Scientist: The target is an HTH merR-type domain-containing protein from Cytophagales, possibly a single domain of it.

Target sequence: METHIITITYRECAAVYGLSETDLREFTEFGLVQRAEAPDTILAEPDHLARLARLQHDLGLSPEGVDIVLAMRQRLLSLQAELQRQQARAAQLERLLGGSAPTFDID

Starting antibody Fv, numbered sequentially along each chain: VH: QVQLVQSGAEVKKPGASVKVSCKASGYYVIVYPHHWVRQAPGQRPEWMGWISPDEGETKYSQKFQDRVNLTRDTSASTVFMELINLRFEDTAIYYCIRSRGSFPWGQGTLVTVSS VL: EIVLTQSPLSLPVTLGQPASISCRSSQDLLNSKGDSDLNWFQQRPGQSPRRLIYKAKWRSSGVPDRFSGSGSGTDFTLRISRVEAEDIGVYYCMQNLQTPWTFGQGTRLEIK

Predicted complex (target, then binder):
Amino acid sequence: METHIITITYRECAAVYGLSETDLREFTEFGLVQRAEAPDTILAEPDHLARLARLQHDLGLSPEGVDIVLAMRQRLLSLQAELQRQQARAAQLERLLGGSAPTFDID
Amino acid sequence: QVQLVQSGAEVKKPGASVKVSCKASGYYVIVYPHHWVRQAPGQRPEWMGWISPDEGETKYSQKFQDRVNLTRDTSASTVFMELINLRFEDTAIYYCIRSRGSFPWGQGTLVTVSS
Amino acid sequence: EIVLTQSPLSLPVTLGQPASISCRSSQDLLNSKGDSDLNWFQQRPGQSPRRLIYKAKWRSSGVPDRFSGSGSGTDFTLRISRVEAEDIGVYYCMQNLQTPWTFGQGTRLEIK
Repeated sequence: METHIITITYRECAAVYGLSETDLREFTEFGLVQRAEAPDTILAEPDHLARLARLQHDLGLSPEGVDIVLAMRQRLLSLQAELQRQQARAAQLERLLGGSAPTFDID
Repeated sequence: QVQLVQSGAEVKKPGASVKVSCKASGYYVIVYPHHWVRQAPGQRPEWMGWISPDEGETKYSQKFQDRVNLTRDTSASTVFMELINLRFEDTAIYYCIRSRGSFPWGQGTLVTVSS
Repeated sequence: EIVLTQSPLSLPVTLGQPASISCRSSQDLLNSKGDSDLNWFQQRPGQSPRRLIYKAKWRSSGVPDRFSGSGSGTDFTLRISRVEAEDIGVYYCMQNLQTPWTFGQGTRLEIK
């Protein structure tokens, strides 16, 4: 998977992606985009900027709302991974406790 | 609108305990870390501890480790700070803080310890 | 534990004039991304602290552009280009590079 990080000004980002400069400053404060050394400039992947724009335009979310959605998504993915791990553990225990000890003869 | 609203002022005697609540609106506490600091009259703020998102893991200042307990009720979007074995020097305003985005502070809860 | 030392502790200024507050850290505050984890807070009388500056130099949302931060590593400065009556209060630097968070002693800004 290729990553293409670009350097873009807040003004250029607003023109290209339709994100307001005010919102881009809030995204930066949340750490959803990273500041570059030049004034009013960020480092970001174009796909990431497009995603922020879709969340804002399609769902009408403020930058606070966008951050909350992304944080909740990350929490959901973590819980799904934990659920899969617990399901695998439960299946292993069912084989070991299924009323006999044939599982101890596996290789 | 993001807001942290704390429980009201409390007057306690030495040796008692206090539990301060901090209700988050505009977001859920499970997604963000929360910190507690206190500020005694005329003093700089003093960090007490924090509770992590996800698992609710806590970390405390060495000064308070034996007396402070941070918990949360995620269904009520509320975090709590309990301080036990209160002393006169614990008289302070206690603040909850979300350390993300605008870095909001609660309005503060005055705890007065007097005999 | 990281110690922050502010100067001056008391800062009387004339309305409309600039003000400058220093914060010195006992340790380098540079994080792994190359930013300094130094914040400036304003506490107006009777209110909770409000963050003005994060990562030494970036204004928080809603903070007037007369506030600016500079510095890196161990030496940091908060500047107010033109002091207004609403700027009265106590200013704290704070590091969040590591826990425990630590604050400077505070600088009380007053109008002459």

Colleague: All structures and outcomes here are computed, not measured, so real binding may differ.

Scientist: Using H: and L: for the heavy and light chains, and no prefix for target residues, what does H:p.Arg98Gly do?

Colleague: It brings a large predicted loss. H:Arg98, in CDR-H3, forms a salt bridge with Glu64 on a target helix. Glycine has no side chain to answer that negative charge, and the complex can no longer be modelled with confidence. The starting design remains the incumbent, the best so far.

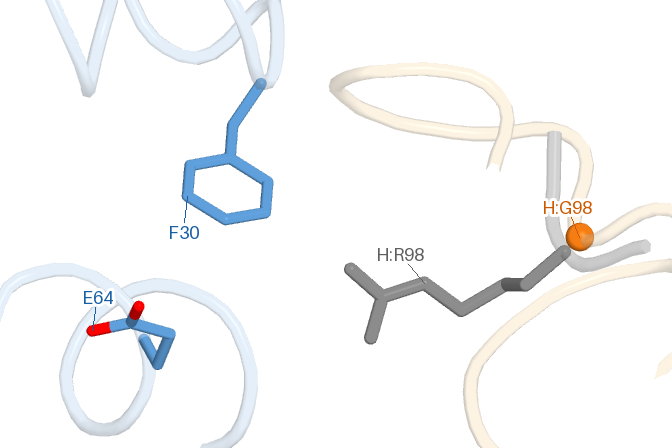
H:p.Arg98Gly near Phe30 and Glu64, with the old side chain gray, the new one orange and target residues blue. These views use one predicted model apiece and draw its polar contacts as dashes; a bond that most other predictions lack is treated as absent in the text.

Scientist: What about H:p.Gly26Trp/H:p.Arg98Lys/L:p.Ser60Arg?

Colleague: The design is predicted to be neutral, so the incumbent stays. H:Lys98 keeps the Glu64 salt bridge, suggesting that either positive side chain can serve. H:Trp26 only grazes Ile68, as glycine does, and L:Arg60 gives up serine's hydrogen bond to Glu29. The pose shifts: H:Tyr32 gains contacts with Ala71 and the Ile68 backbone, and H:Ser102 bonds to Glu64, but H:Arg100 stops packing against Phe30.

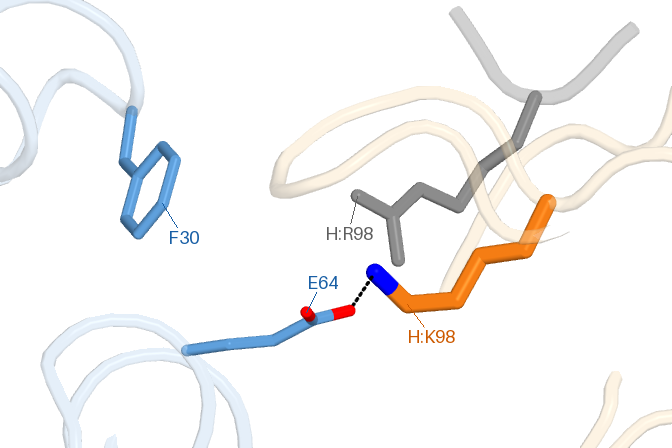
H:p.Arg98Lys, shown with Phe30 and Glu64.

Scientist: And H:p.Gly101Tyr, in CDR-H3?

Colleague: Predicted binding is much weaker. The glycine lightly brushes Glu29 and Phe30, and with tyrosine no reliable pose emerges. Perhaps the ring has no room, or the loop needs a backbone shape that only glycine adopts easily.

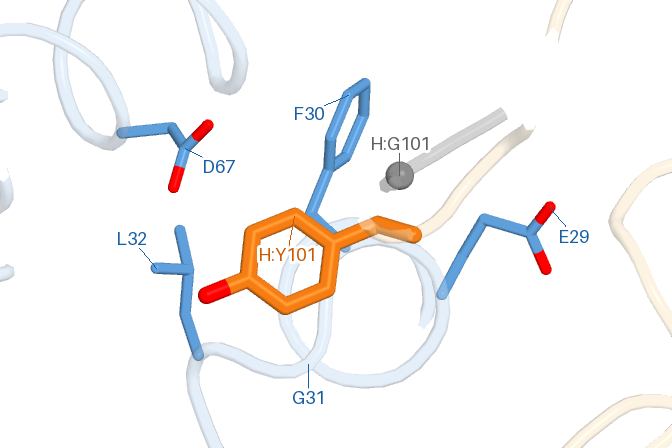
H:p.Gly101Tyr amid Glu29, Phe30, Gly31, Leu32 and Asp67.

Scientist: How does H:p.Tyr32Phe/H:p.Arg100Pro fare?

Colleague: It is computed to be strongly unfavorable. In the incumbent, H:Tyr32 of CDR-H1 hydrogen-bonds to Asp67 and rests against it and Ile68. H:Arg100 of CDR-H3 forms a salt bridge with Asp67, while lying against Phe30 and bonding to its backbone. The mutations remove both the hydroxyl and the charge, and the binder's placement becomes uncertain. Either could be responsible.

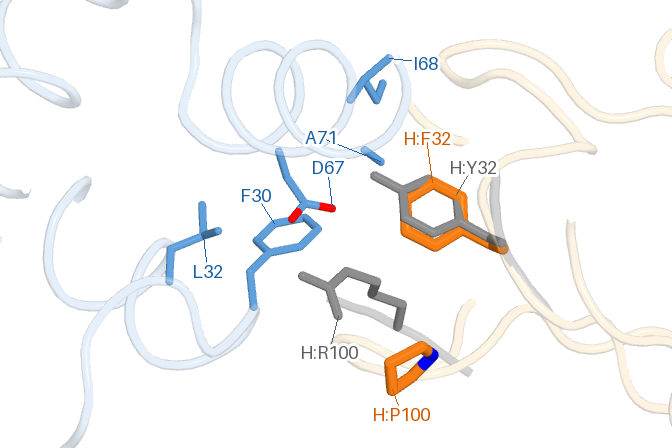
H:p.Tyr32Phe/H:p.Arg100Pro laid onto the earlier design's pose, with Phe30, Asp67 and Ile68.

Scientist: What happens with H:p.Tyr32Ile/L:p.Tyr54Arg/L:p.Ser61Thr?

Colleague: Predicted affinity is far lower. Isoleucine cannot supply tyrosine's hydrogen bond to Asp67. The light-chain mutations both affect partners of Glu29: framework residue L:Tyr54 packs against it, and L:Ser61 in CDR-L2 bonds to it through the backbone. Arginine might seem suited to a glutamate, but there is no trustworthy pose in which to judge that.

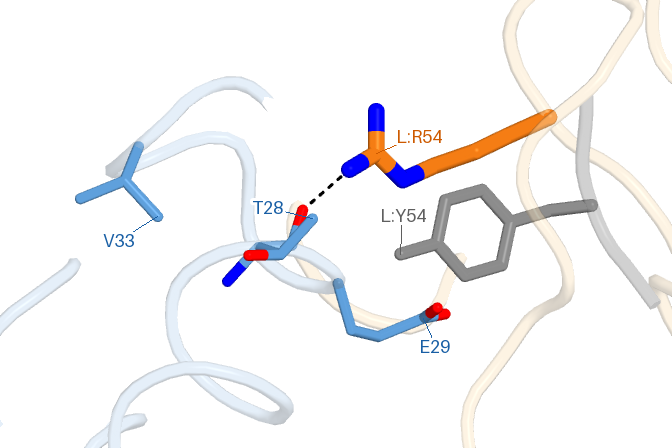
L:p.Tyr54Arg beside Thr28, Glu29 and Val33.

Scientist: And H:p.Tyr32Phe/H:p.Ser102Tyr/L:p.Ser60Asp?

Colleague: This is predicted to be highly deleterious, with no dependable pose. H:Phe32 lacks the hydroxyl for Asp67, and H:Tyr102 adds bulk where serine just skims Glu29. L:Asp60 replaces a hydrogen-bond partner of Glu29 with a charge that could repel it. Their separate costs are unknown.

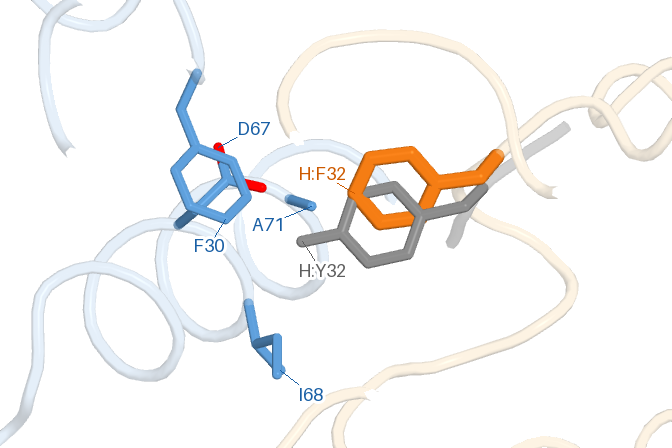
H:p.Tyr32Phe placed on the earlier design's pose, near Phe30, Asp67, Ile68 and Ala71.

Scientist: What does H:p.Arg100Asn do alone?

Colleague: It gives a predicted loss, and the pose is uncertain. Asparagine can form hydrogen bonds, but it is short and uncharged. Arginine's length and charge probably let it engage Phe30 and Asp67 at once.

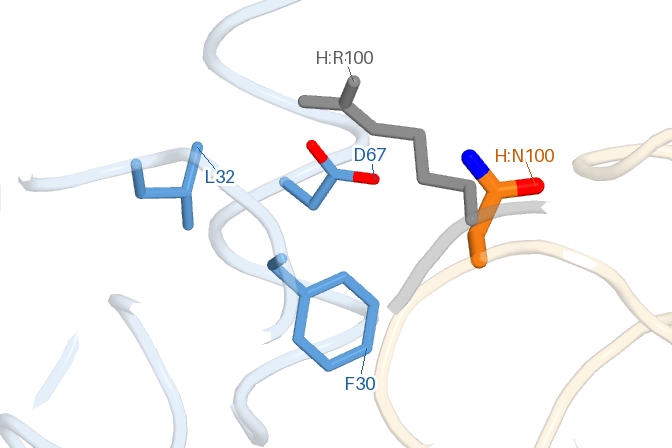
H:p.Arg100Asn with Phe30, Leu32 and Asp67.

Scientist: How about H:p.Tyr27Ile, in CDR-H1?

Colleague: That is a predicted gain, and it becomes the incumbent. Tyrosine makes only glancing contact with Ile68, whereas isoleucine packs against Met72, a natural pairing of nonpolar side chains. Neighboring H:Tyr28 also gains a hydrogen bond to Glu64 and packing against Ile68, so the benefit may come from how the whole loop settles.

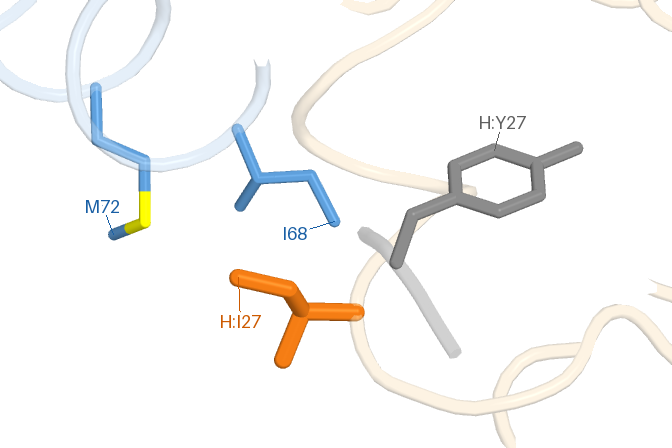
H:p.Tyr27Ile next to Ile68 and Met72.

Scientist: On that background, what about H:p.Arg100Tyr/L:p.Asp35Glu/L:p.Ser60Gln?

Colleague: Predicted binding is far weaker. Tyrosine might pack against Phe30, but cannot replace arginine's salt bridge to Asp67. L:Ser60, with its bond to Glu29, is exchanged too, while L:Asp35 in CDR-L1 has only a faint contact with Gln34 to lose. The variant cannot be positioned confidently, so its new contacts are unknown.

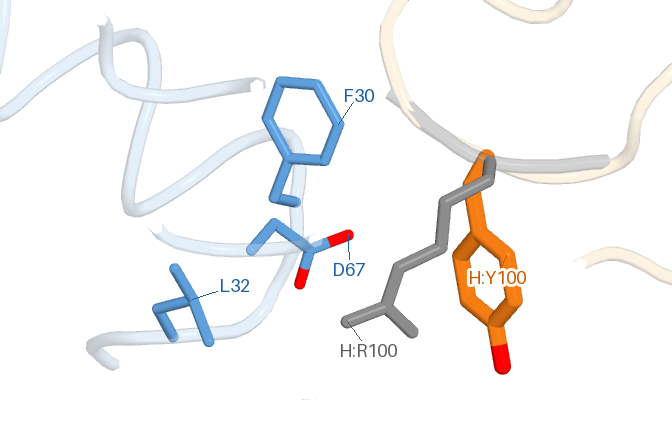
H:p.Arg100Tyr overlaid on the earlier design's pose, with Phe30, Leu32 and Asp67.

Scientist: And H:p.Tyr32His/H:p.Pro53Arg/L:p.Ser61Arg?

Colleague: The combination is computed to be unfavorable. H:His32 keeps the hydrogen bond to Asp67 but loses tyrosine's packing there and on Ile68. In CDR-H2, the backbone bond from H:Pro53 to Arg75 gives way to marginal contacts with Ala71 and Arg75. L:Tyr54 also loses a bond to the Glu29 backbone. L:Arg61 holds on to Glu29 and adds a salt bridge to Glu26, apparently too little to compensate.

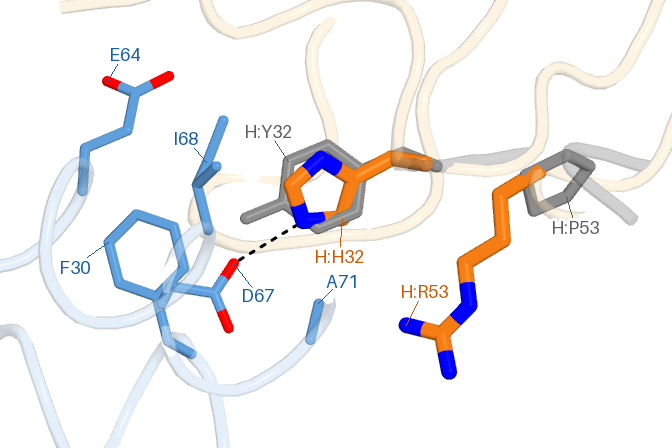
H:p.Tyr32His/H:p.Pro53Arg, shown with Glu64, Asp67, Ile68 and Ala71.

Scientist: What comes of H:p.Ile27Tyr/H:p.Pro53Val/L:p.Gln98Asp?

Colleague: Predicted affinity is lower. Restoring H:Tyr27 trades the Met72 packing for a slight touch on Glu64, and H:Val53 loses proline's backbone bond to Arg75. Hydrogen bonds from H:Tyr28 to Glu64 and from L:Tyr54 to the Glu29 backbone also disappear. L:98, in CDR-L3, has no persistent target contact with either side chain.

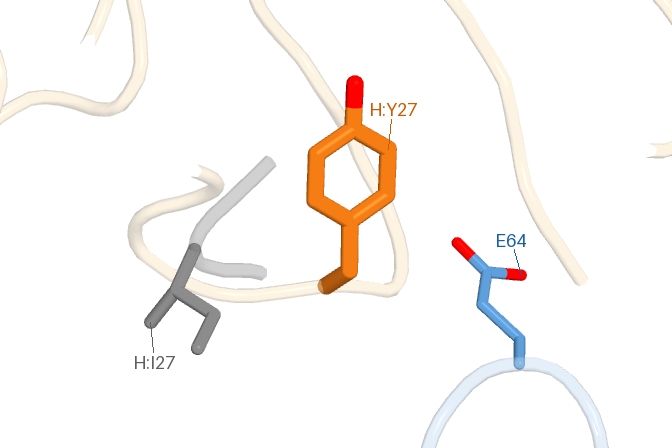
H:p.Ile27Tyr near Glu64, with the old binder laid onto the new pose.

Scientist: What about H:p.Ile30Gln?

Colleague: Predicted affinity is essentially unchanged, and the incumbent keeps its isoleucine. Both side chains barely reach Arg75, so this CDR-H1 position seems peripheral enough to accept a polar residue.

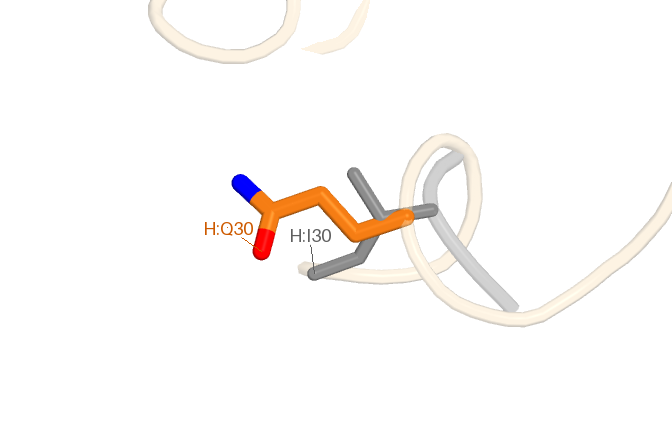
H:p.Ile30Gln, with no target residue close enough to draw.

Scientist: How does H:p.Tyr28Pro/H:p.Ser102Pro/L:p.Trp58Asp do?

Colleague: It is predicted to be beneficial, and all three mutations pass into the new incumbent. In CDR-L2, L:Asp58 keeps tryptophan's packing against Arg35, on a target loop, and adds a salt bridge to it. H:Pro102 packs against Phe30, where serine only brushes Glu29. These gains plausibly outweigh the costs: H:Pro28 loses tyrosine's contacts with Glu64 and Ile68, H:Ile27 leaves Met72, and L:Arg59 comes close to the similarly charged Arg25. No single mutation can take the credit.

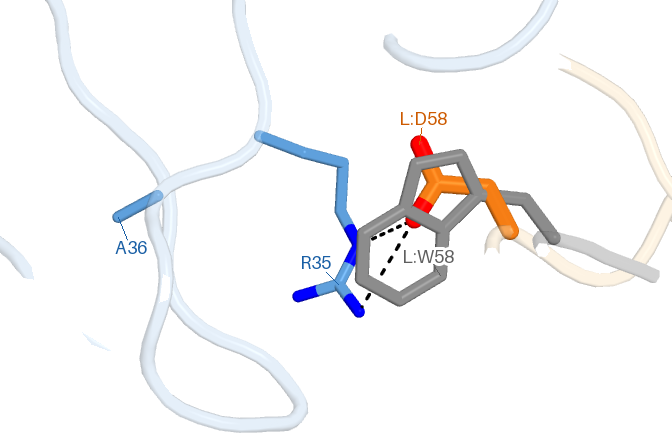
L:p.Trp58Asp beside Arg35 and Ala36.

Scientist: From there, what does H:p.Arg100Asp/L:p.Asp35Glu/L:p.Tyr54Phe give?

Colleague: A large predicted loss. H:Asp100 gives up the contacts with Phe30 and Asp67 and puts a negative charge near Glu64. The H:Arg98 salt bridge goes too, as does packing of H:Val2 on Glu64 and H:Tyr32 on Ile68. L:Phe54 lies against Thr28 and Glu29 but has no hydroxyl for the Glu29 backbone, while L:Glu35 picks up contact with Gln34. The charge reversal is a likely contributor, though it is not isolated.

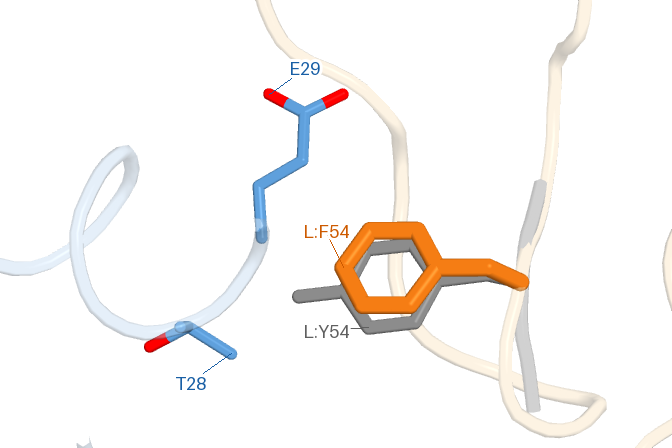
L:p.Tyr54Phe with Thr28 and Glu29.

Scientist: And H:p.Val31Pro/L:p.Tyr54His/L:p.Ser60Leu?

Colleague: That is computed to be very unfavorable. H:Val31 in CDR-H1 sits against nonpolar Ile68 and Met72, whereas proline merely grazes Ala71. L:His54 loses tyrosine's packing and hydrogen bond at Glu29, and L:Leu60 touches that glutamate but cannot bond to it. The salt bridge from framework residue L:Arg51 to Glu29 also breaks, so both chains seem to loosen their hold.

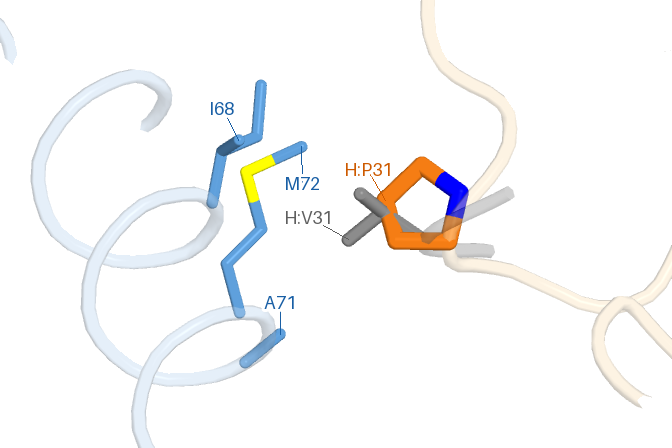
H:p.Val31Pro near Ile68, Ala71 and Met72.

Scientist: What about H:p.Tyr32Glu/H:p.Pro102Ile?

Colleague: Predicted binding is much weaker. H:Glu32 replaces tyrosine's hydrogen bond and packing with a negative charge beside Asp67, which probably repels it. H:Ile102 loses proline's contact with Phe30 and hardly reaches Glu29. L:Arg59 is no longer close to Arg25, but any relief appears insufficient.

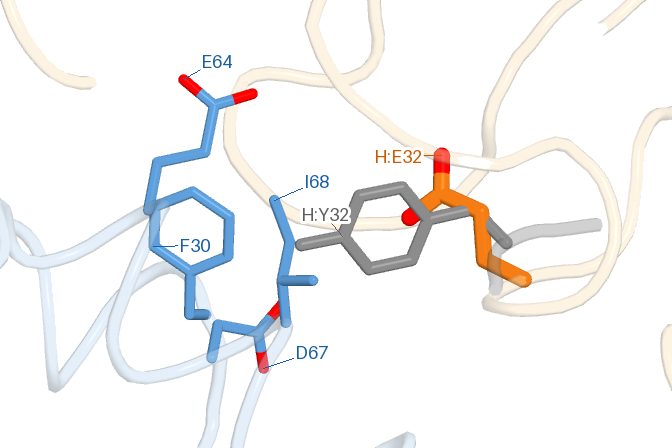
H:p.Tyr32Glu among Phe30, Glu64, Asp67 and Ile68.

Scientist: How does H:p.Arg100Tyr/L:p.Tyr54Ile turn out?

Colleague: Predicted affinity falls sharply, and no convincing pose is found. The mutations remove the arginine linking Phe30 with Asp67 and the tyrosine holding Glu29. Each bonds to the target's backbone, at adjacent residues, so losing both may leave that stretch poorly anchored.

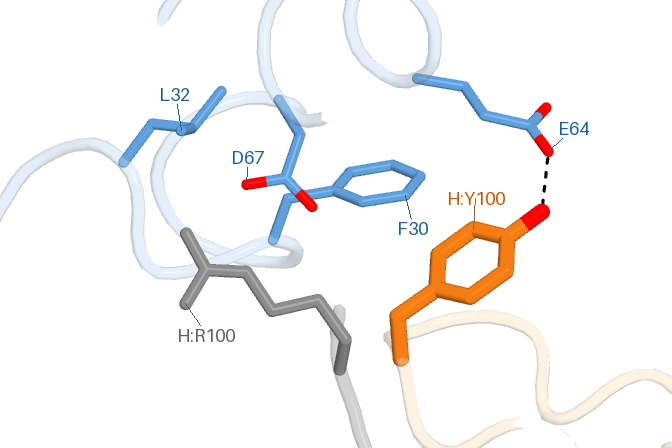
H:p.Arg100Tyr with Phe30, Leu32, Glu64 and Asp67.

Scientist: And H:p.Ile27Tyr/H:p.Pro53Val?

Colleague: The pair brings a predicted gain and is carried forward. In the incumbent, H:Ile27 has no lasting target contact, and tyrosine now packs against Ile68. H:Pro28 gains contact with Ile68 and H:Ile30 with Arg75, while H:Val31 exchanges Ile68 for Ala71. H:53 stays clear of the target either way, so contacts don't explain valine's part.

The same pair belongs to an earlier predicted loss, but that design also carries L:p.Gln98Asp and starts from an incumbent where H:Ile27 and H:Pro53 have contacts to lose. The surrounding sequence may well decide their effect.

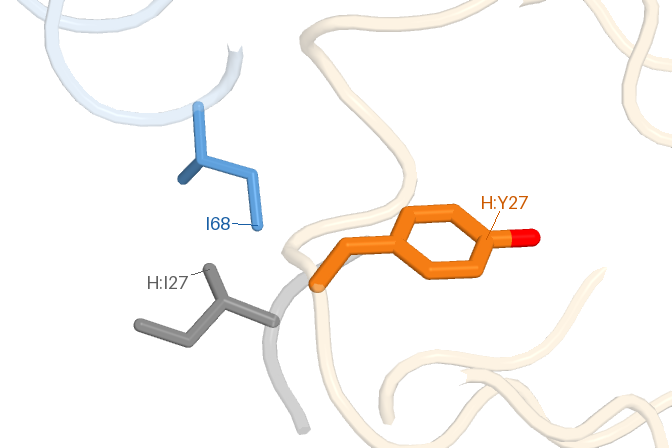
H:p.Ile27Tyr beside Ile68.

Scientist: Which design is best overall?

Colleague: This last one, with H:p.Tyr28Pro/H:p.Pro53Val/H:p.Ser102Pro/L:p.Trp58Asp relative to the start. Its predicted binding is far stronger than the starting design's, and its interface is modelled with moderate confidence.

Final sequence: VH: QVQLVQSGAEVKKPGASVKVSCKASGYPVIVYPHHWVRQAPGQRPEWMGWISVDEGETKYSQKFQDRVNLTRDTSASTVFMELINLRFEDTAIYYCIRSRGPFPWGQGTLVTVSS VL: EIVLTQSPLSLPVTLGQPASISCRSSQDLLNSKGDSDLNWFQQRPGQSPRRLIYKAKDRSSGVPDRFSGSGSGTDFTLRISRVEAEDIGVYYCMQNLQTPWTFGQGTRLEIK

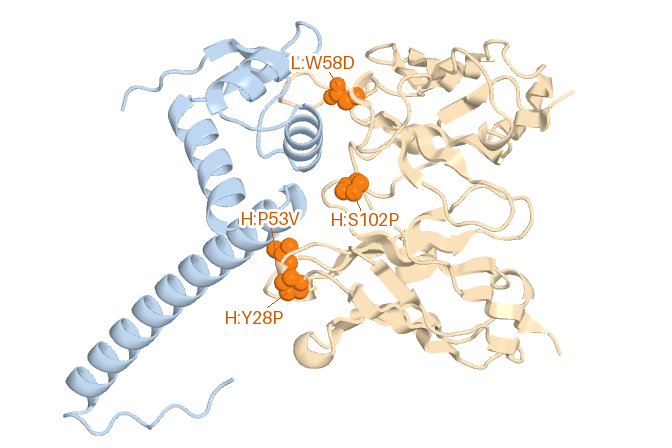
The whole final complex, with the target pale blue, the binder pale orange and side chains that differ from the start as orange spheres.

Scientist: So what does this target want from a binder?

Colleague: The predictions favor positive charges and hydrogen-bond donors facing Glu64, Asp67 and Glu29. That means arginine, or perhaps lysine, at H:98 for Glu64, and arginine at H:100 for Asp67 and Phe30. Tyrosine at H:32 offers both a hydrogen bond and packing, and Glu29 is held by L:Arg51, L:Tyr54, L:Ser60 and L:Ser61. Support for the two tyrosines comes only from combined mutations.

The best model also lays CDR-H1, including H:Tyr27, H:Pro28 and H:Val31, over nonpolar Ile68, Ala71 and Met72, and sets H:Pro102 against Phe30. Its aspartates at H:54 and L:58 meet Arg75 and Arg35.

The predictions argue against replacing H:Gly101 with a bulky residue, removing the positive charge at H:98 or H:100, and placing acidic side chains at H:32 or H:100, where they face the target's own acids.